Biochemist: What surface does the binder cover on our target, a carbonic anhydrase or acetyltransferase of the isoleucine patch superfamily?

The target sequence is: MGTIDKTVFIAEGARLSGNVNIEEGGSVWFNAVLRASDAEIRIGAGSNIQDNCVLHAEPGRPVHVGRGCTVGHNAIVHGCTVGDNTLIGMGAIVLNDAKIGNNCLIGAGALVTEGTVIPDGSMAFGSPARIRRDLRPEEIEGNRASAKEYVEEARAMKAAGGAVLRKL

The starting minibinder is: GLEGMTLDELYKRFYKAVNEEDAETARESFEAIYQKSPDPQEAYEGIVMYLINQGYRGKRRFLRKLARAMRKYSRENGRKQ

Predicted complex (target, then binder):
Amino acid sequence: MGTIDKTVFIAEGARLSGNVNIEEGGSVWFNAVLRASDAEIRIGAGSNIQDNCVLHAEPGRPVHVGRGCTVGHNAIVHGCTVGDNTLIGMGAIVLNDAKIGNNCLIGAGALVTEGTVIPDGSMAFGSPARIRRDLRPEEIEGNRASAKEYVEEARAMKAAGGAVLRKL
Amino acid sequence: GLEGMTLDELYKRFYKAVNEEDAETARESFEAIYQKSPDPQEAYEGIVMYLINQGYRGKRRFLRKLARAMRKYSRENGRKQ
């Protein structure tokens, strides 16, 4: 069993299995599944794993998500690495051996295929995902602000004694 | 005027206006970005994709109106033959 910092919020219905490590201020939201099959899942400080996400690590293909990331509702992050301050859009699928850099946006519903390298500061989307342009400085800062808002929301949920639907 | 601003200045103006929920400034800035961009449709698609993914909680009504205005402008000014 991995190390989950005491500040981390884990919502009702979330399922964590195996070597899952979550750093300070992280959060795992409703019904997300983090399954580390003889491999590590690591979630950096202040990152949020939103509702219904699936993160799966398997031998030789750990899942590393950096600091201050947002992994949007229903995204799949499978055997790959994601840098700091990156937003993985809702419903996106990121496959084995992909390497997504820092300060990126992977658009809603994108398919990042096996082994794809997305350099720092990129906006990519589509199926298969293609790099469309660099993020603007305001967009990079917007990623930071969004992740920070999730840290604050998670802290409030944790202080309220956990999350039930009727409290939302 | 806005014709004298660089794309970088226009994007700063646009995102500041979005954060402040200043619809008129946001719309004007988007229109200037659209006209000045080498690929206006790409600029539109990237802005929309970014806004969708950010979720801007507490700004849903504002963003819905802005998205509608941007879509209308893009449709009326895009695909010049």

Structural biologist: It covers a largely hydrophobic patch of strands and loops, including target L87, L105, G107 and F125, and a neighbouring polar stretch carrying R136, E138, E139 and N143. Binder helix 3 lies across the patch, while helix 1 meets the charged residues. The binder has 81 residues, so every higher number belongs to the target. All the structures, and every gain, loss or neutral effect, are estimated by computation rather than measured.

Biochemist: With the starting design as the baseline, what does M49Q do in the first trial?

Structural biologist: It is predicted to be neutral. On helix 3, methionine rests against target G107 and F125. Glutamine keeps both contacts and adds a hydrogen bond to the A108 backbone, but binder Y50 and N53 lose contacts, which may cancel the benefit. The baseline changes only for a predicted gain, so M49 stays.

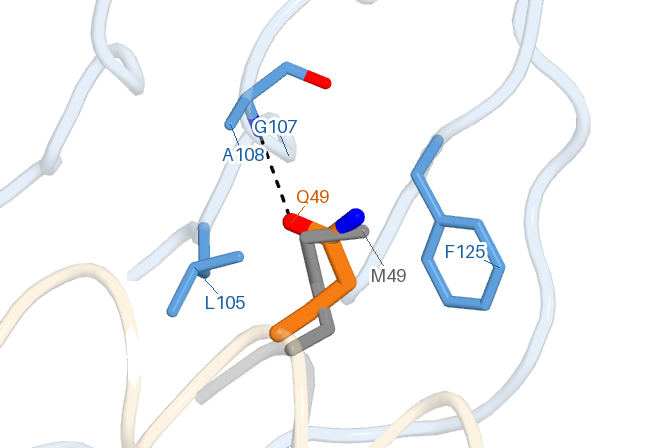
M49Q beside target G107, A108 and F125, with the old side chain gray, the new one orange and target residues blue. Each close-up shows one of several predicted models, with close polar atoms joined by dashes; some don't hold up in repeat predictions, and the text doesn't count them.

Biochemist: What about G46A, a turn earlier on that helix?

Structural biologist: Predicted affinity is about the same. Glycine only grazes target M123 and R133, and alanine adds just a light touch on F125. A methyl group seems too small to make much difference here.

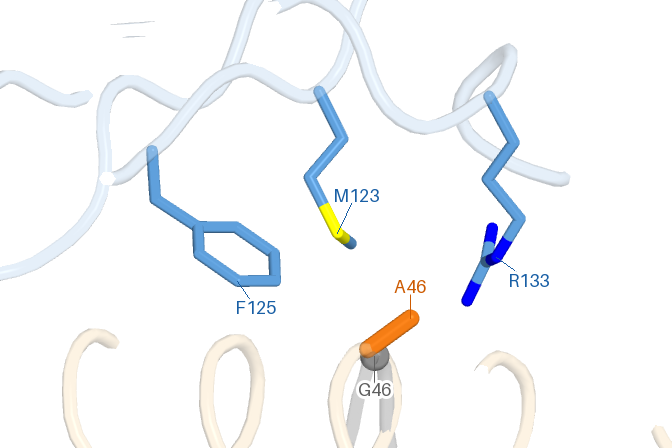
G46A with target M123, F125 and R133.

Biochemist: How does Y15K fare, on helix 1?

Structural biologist: It gives a large predicted loss. The tyrosine lies against target E138 and E139 and hydrogen-bonds to E139. Lysine might look suited to those acids, yet the variant cannot be placed reliably on the target. I infer that positive charge does not replace the ring and its hydroxyl.

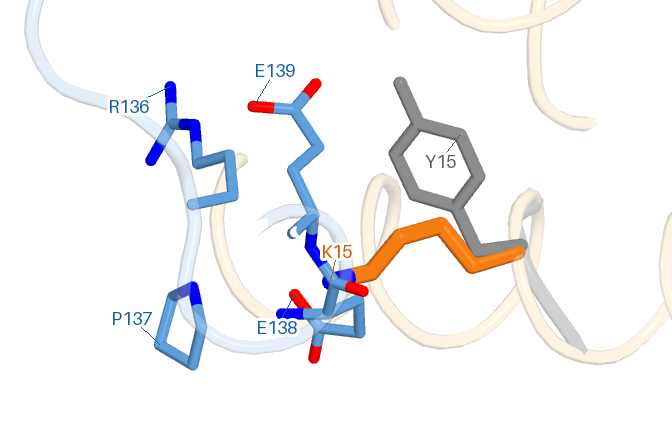
Y15K overlaid on the baseline pose, near target R136, E138 and E139.

Biochemist: And Y15L?

Structural biologist: Predicted affinity falls sharply. Leucine still meets target E138 but loses both the packing and the hydrogen bond with E139. Binder Y50 also gives up its contact with L105 and its bond to the E139 backbone. Hydrophobicity alone appears insufficient at position 15.

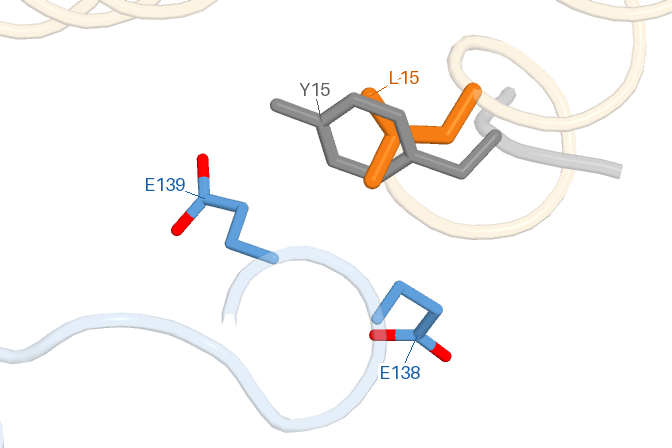
Y15L beside target E138 and E139.

Biochemist: What happens when Y15V comes with I52R?

Structural biologist: The pair is much less likely to bind, by the model. In the baseline, I52 on helix 3 only brushes target M90, and the variant has no dependable pose to compare. Losing Y15 fits the earlier results, but this trial cannot separate the two substitutions.

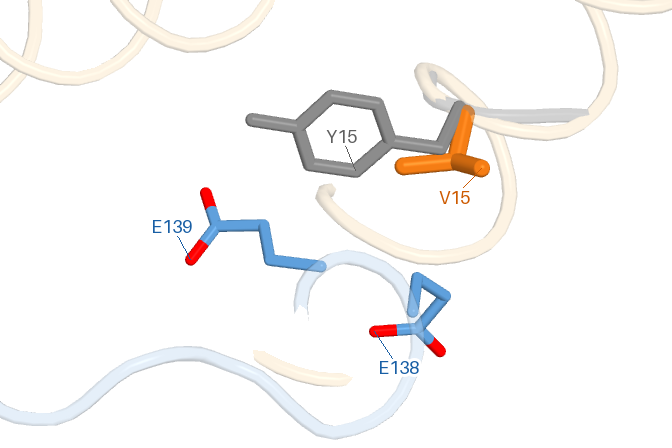
Y15V overlaid on the baseline pose, with target E138 and E139.

Biochemist: What does Y50R do on helix 3?

Structural biologist: It is expected to reduce affinity. Like tyrosine, arginine contacts target L105 and E139 and bonds to the E139 backbone. It adds a hydrogen bond to N143, while binder Q54 switches from N143 to the G142 backbone and N53 leaves L105. An aromatic ring may suit this partly hydrophobic site better than a charged group.

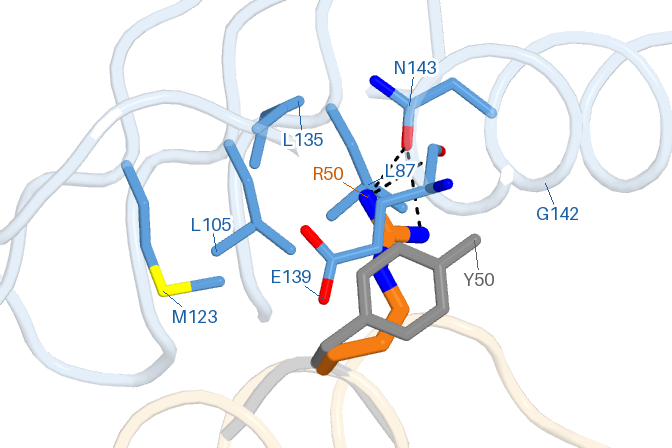
Y50R among target L105, E139, G142 and N143.

Biochemist: And Y50E together with Q54T?

Structural biologist: That is predicted to be strongly deleterious. Glutamate stays against target L105 and E139 but loses the backbone hydrogen bond, and it puts one acid beside another. A turn along helix 3, the shorter threonine loses glutamine's bond to target N143. Either change could contribute.

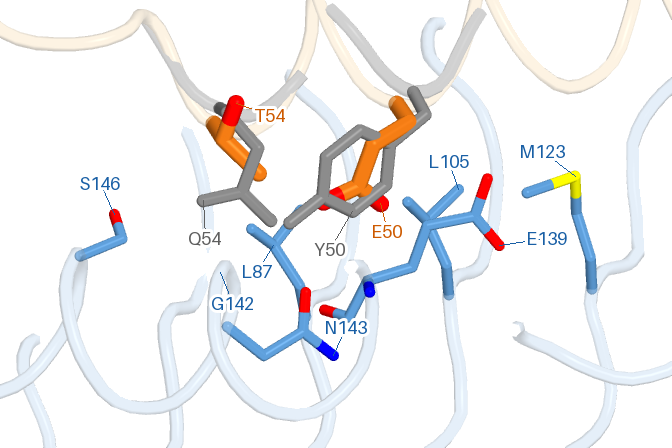
Y50E and Q54T with target L105, E139, N143 and S146.

Biochemist: How does M49Y compare with the baseline?

Structural biologist: Predicted affinity falls. Tyrosine covers target G107 and F125 as methionine does, but binder Y50 loses its backbone hydrogen bond and N53 loses contact with G107. M49Q sheds those too and is neutral, so the cost may lie in fitting a rigid ring with no compensating bond.

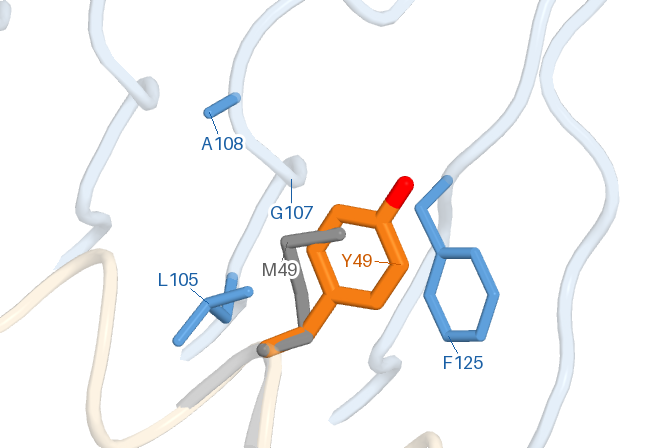
M49Y beside target G107 and F125.

Biochemist: What of Y11K combined with M49V?

Structural biologist: The result is a large predicted loss. Y11 on helix 1 normally leans on target R136, and M49 on G107 and F125; the variant's placement is too uncertain to assign contacts. Lysine could repel R136, and valine is short and less favorable in a helix, but neither effect is isolated.

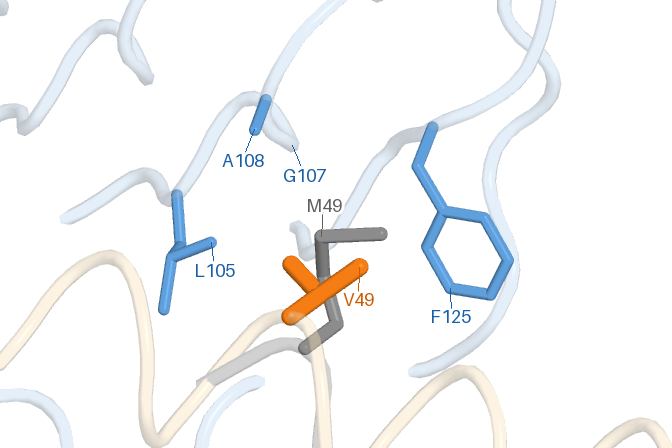
M49V with target G107, A108 and F125.

Biochemist: How about E45P with Y50L?

Structural biologist: Together they are expected to reduce affinity greatly. Proline trades the salt bridge to target R132 for contact with F125, and may distort helix 3. Leucine touches target L105, M123 and E139 but cannot supply tyrosine's hydrogen bond. Binder N53 also loses its hold on L105, G107 and the A108 backbone, so the disturbance extends beyond the two substitutions.

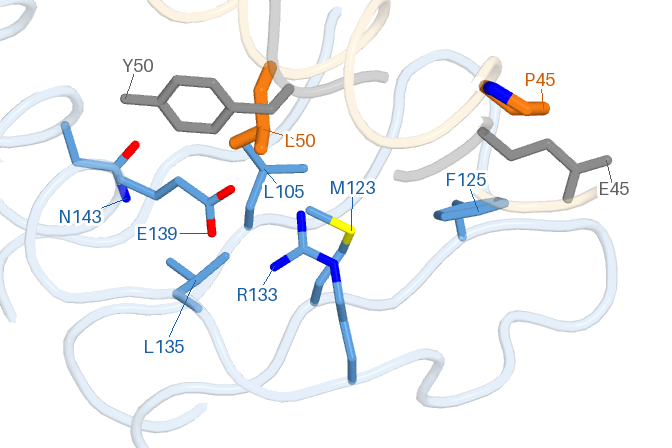
E45P and Y50L with target L105, M123, F125 and E139.

Biochemist: And Y11G with Y50M?

Structural biologist: Predicted affinity falls steeply, and the binder shifts on the target. Glycine loses the packing against target R136, while methionine meets E139 and G142 without the L105 contact or backbone bond. The salt bridge from binder D8 to R136 goes too, and K12 and Y15 leave E138. Both tyrosines may help set the pose, though their shares are unknown.

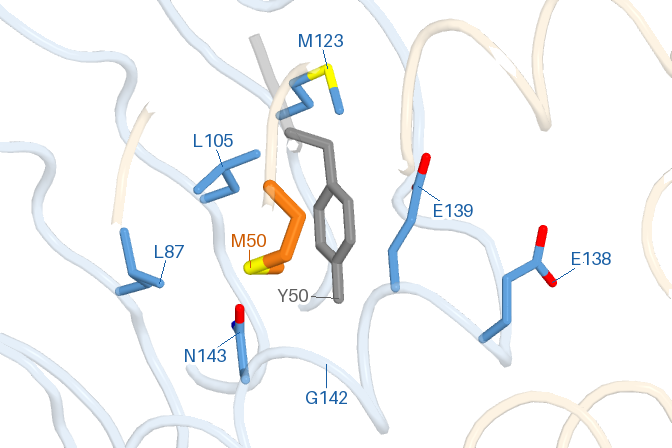
Y50M near target L105, E139 and G142.

Biochemist: What if Y50R is paired with N53Y?

Structural biologist: This variant is far less likely to bind, by the model. N53 on helix 3 nestles against target L87, L105, G107 and A108, bonding to the A108 backbone, whereas tyrosine only skims M90 and A108. R50 now bonds to the target's G142 backbone. The loss exceeds that of Y50R alone, suggesting that a bulky ring fits poorly at 53, at least alongside arginine.

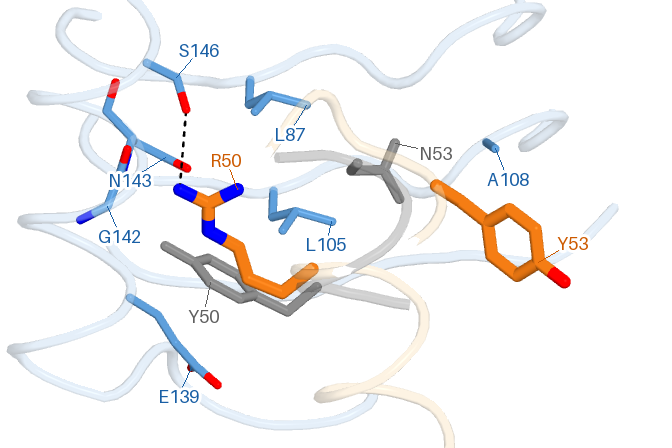
Y50R and N53Y with target L105, A108, E139 and G142.

Biochemist: What does G46T do?

Structural biologist: It brings a predicted gain. Where glycine hardly reaches the target, threonine sits against M123, F125, R132 and R133 and hydrogen-bonds to R133. Binder E42 also gains a salt bridge to R132. A branched side chain with a hydroxyl apparently offers packing and bonding that alanine cannot. This becomes the baseline.

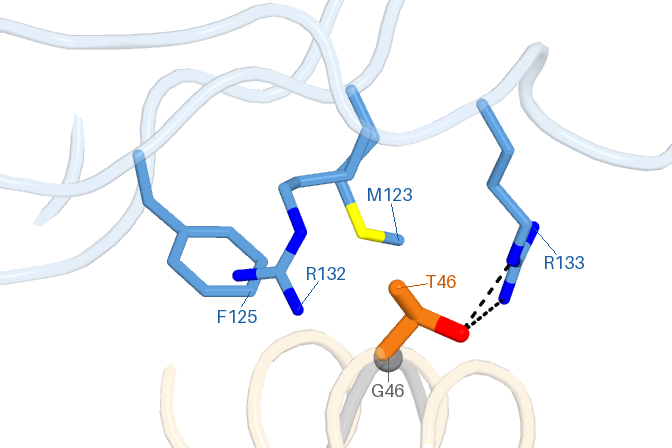
G46T among target M123, F125, R132 and R133.

Biochemist: On that baseline, how do Y15N and Y50N fare together?

Structural biologist: They are predicted to be highly deleterious, and no trustworthy pose emerges. Both tyrosines pack against and bond to target E139, with Y50 also covering L105 and M123. Asparagine can form hydrogen bonds, but probably lacks the reach and surface of the rings. The tyrosines stay.

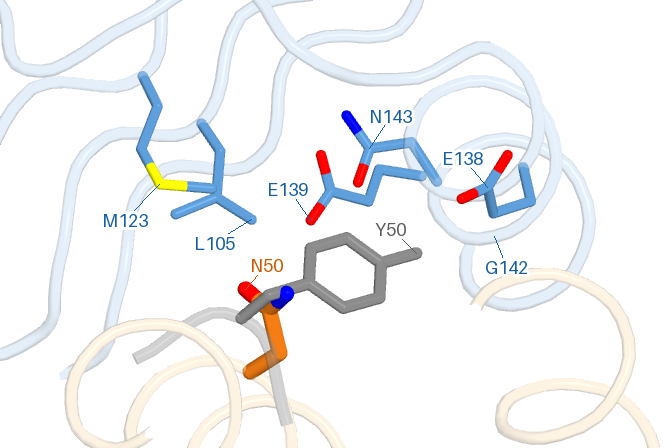
Y50N with target L105, M123 and E139.

Biochemist: What about T46G, restoring the glycine, along with N53T?

Structural biologist: Predicted affinity rises, and this becomes the baseline. The T46 contacts and the E42 salt bridge are lost, while T53 keeps asparagine's packing on target L87, L105 and G107 and its bond to the A108 backbone. The contacts alone do not explain the gain. However, this design differs from the start only by N53T, so its advantage over the start belongs to that substitution. Threonine's methyl group may suit the two leucines better than a polar amide does.

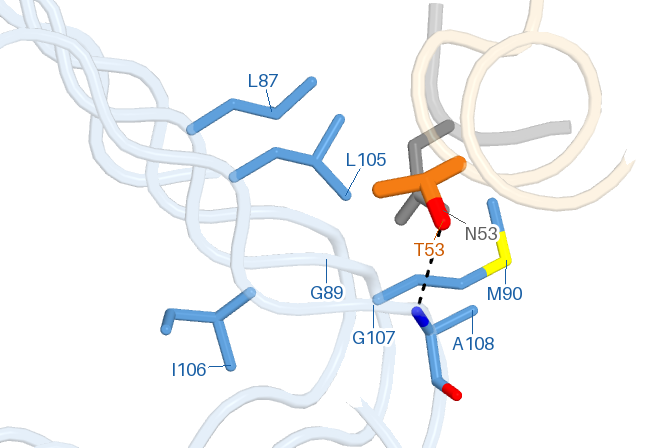
N53T beside target L87, L105, G107 and A108.

Biochemist: How does K12R, on helix 1, compare with that?

Structural biologist: Predicted affinity hardly moves. Both side chains lie against target E138, and both are long and positive, so they seem interchangeable beside this acid. The baseline keeps K12.

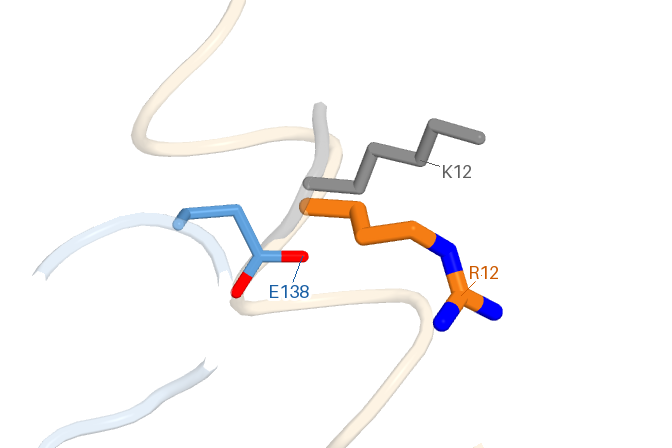
K12R next to target E138.

Biochemist: And Y11F?

Structural biologist: The substitution is predicted to be neutral, so Y11 stays. Phenylalanine rests on target R136 just as tyrosine does, which suggests that the hydroxyl contributes little here.

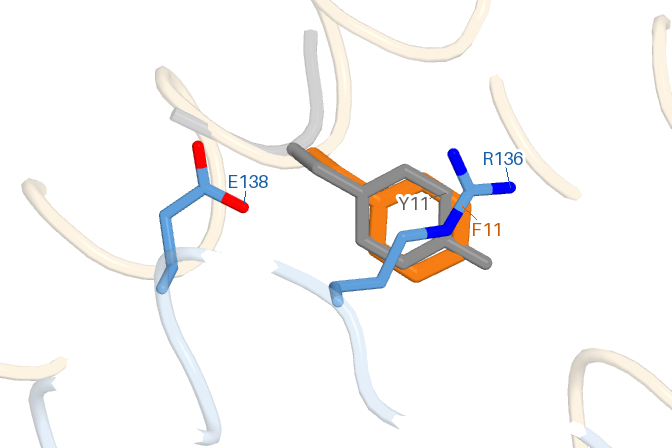
Y11F with target R136 and E138.

Biochemist: Which design is best overall?

Structural biologist: The one carrying N53T alone, a large predicted gain over the start. Its interface is modelled with confidence. Compared with the start, binder Y50 also reaches target M123 and N143, Q54 adds a hydrogen bond to S146, and R57 forms a salt bridge with E153, while the bridge from E45 to R132 is absent.

Its sequence is: GLEGMTLDELYKRFYKAVNEEDAETARESFEAIYQKSPDPQEAYEGIVMYLITQGYRGKRRFLRKLARAMRKYSRENGRKQ

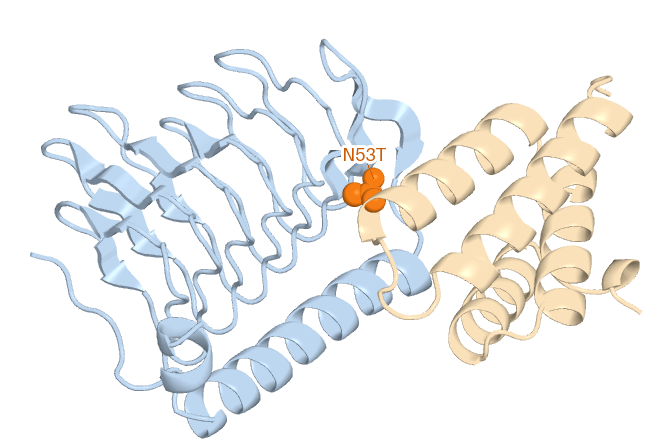
The final complex, with the target pale blue, the binder pale orange and the N53T side chain as orange spheres.

Biochemist: So what does this target want from a binder?

Structural biologist: The predictions favor tyrosines at binder positions 15 and 50, each combining ring packing with a hydrogen bond to target E139. At 53 they favor threonine, compact enough to fit against target L87 and L105 while bonding to the A108 backbone. Threonine at 46 is also expected to enhance affinity alongside N53, though its combination with T53 is untested.

There is some freedom elsewhere in the binder: methionine or glutamine at 49, tyrosine or phenylalanine at 11, and lysine or arginine at 12. D8, Q54 and R57 supply polar contacts whose individual worth is unknown.

The predictions argue against lysine or leucine at 15, arginine at 50 and tyrosine at 49. Proline in helix 3, a bulky ring at 53 and removal of the ring at 11 also look unfavorable, although that evidence comes only from paired substitutions.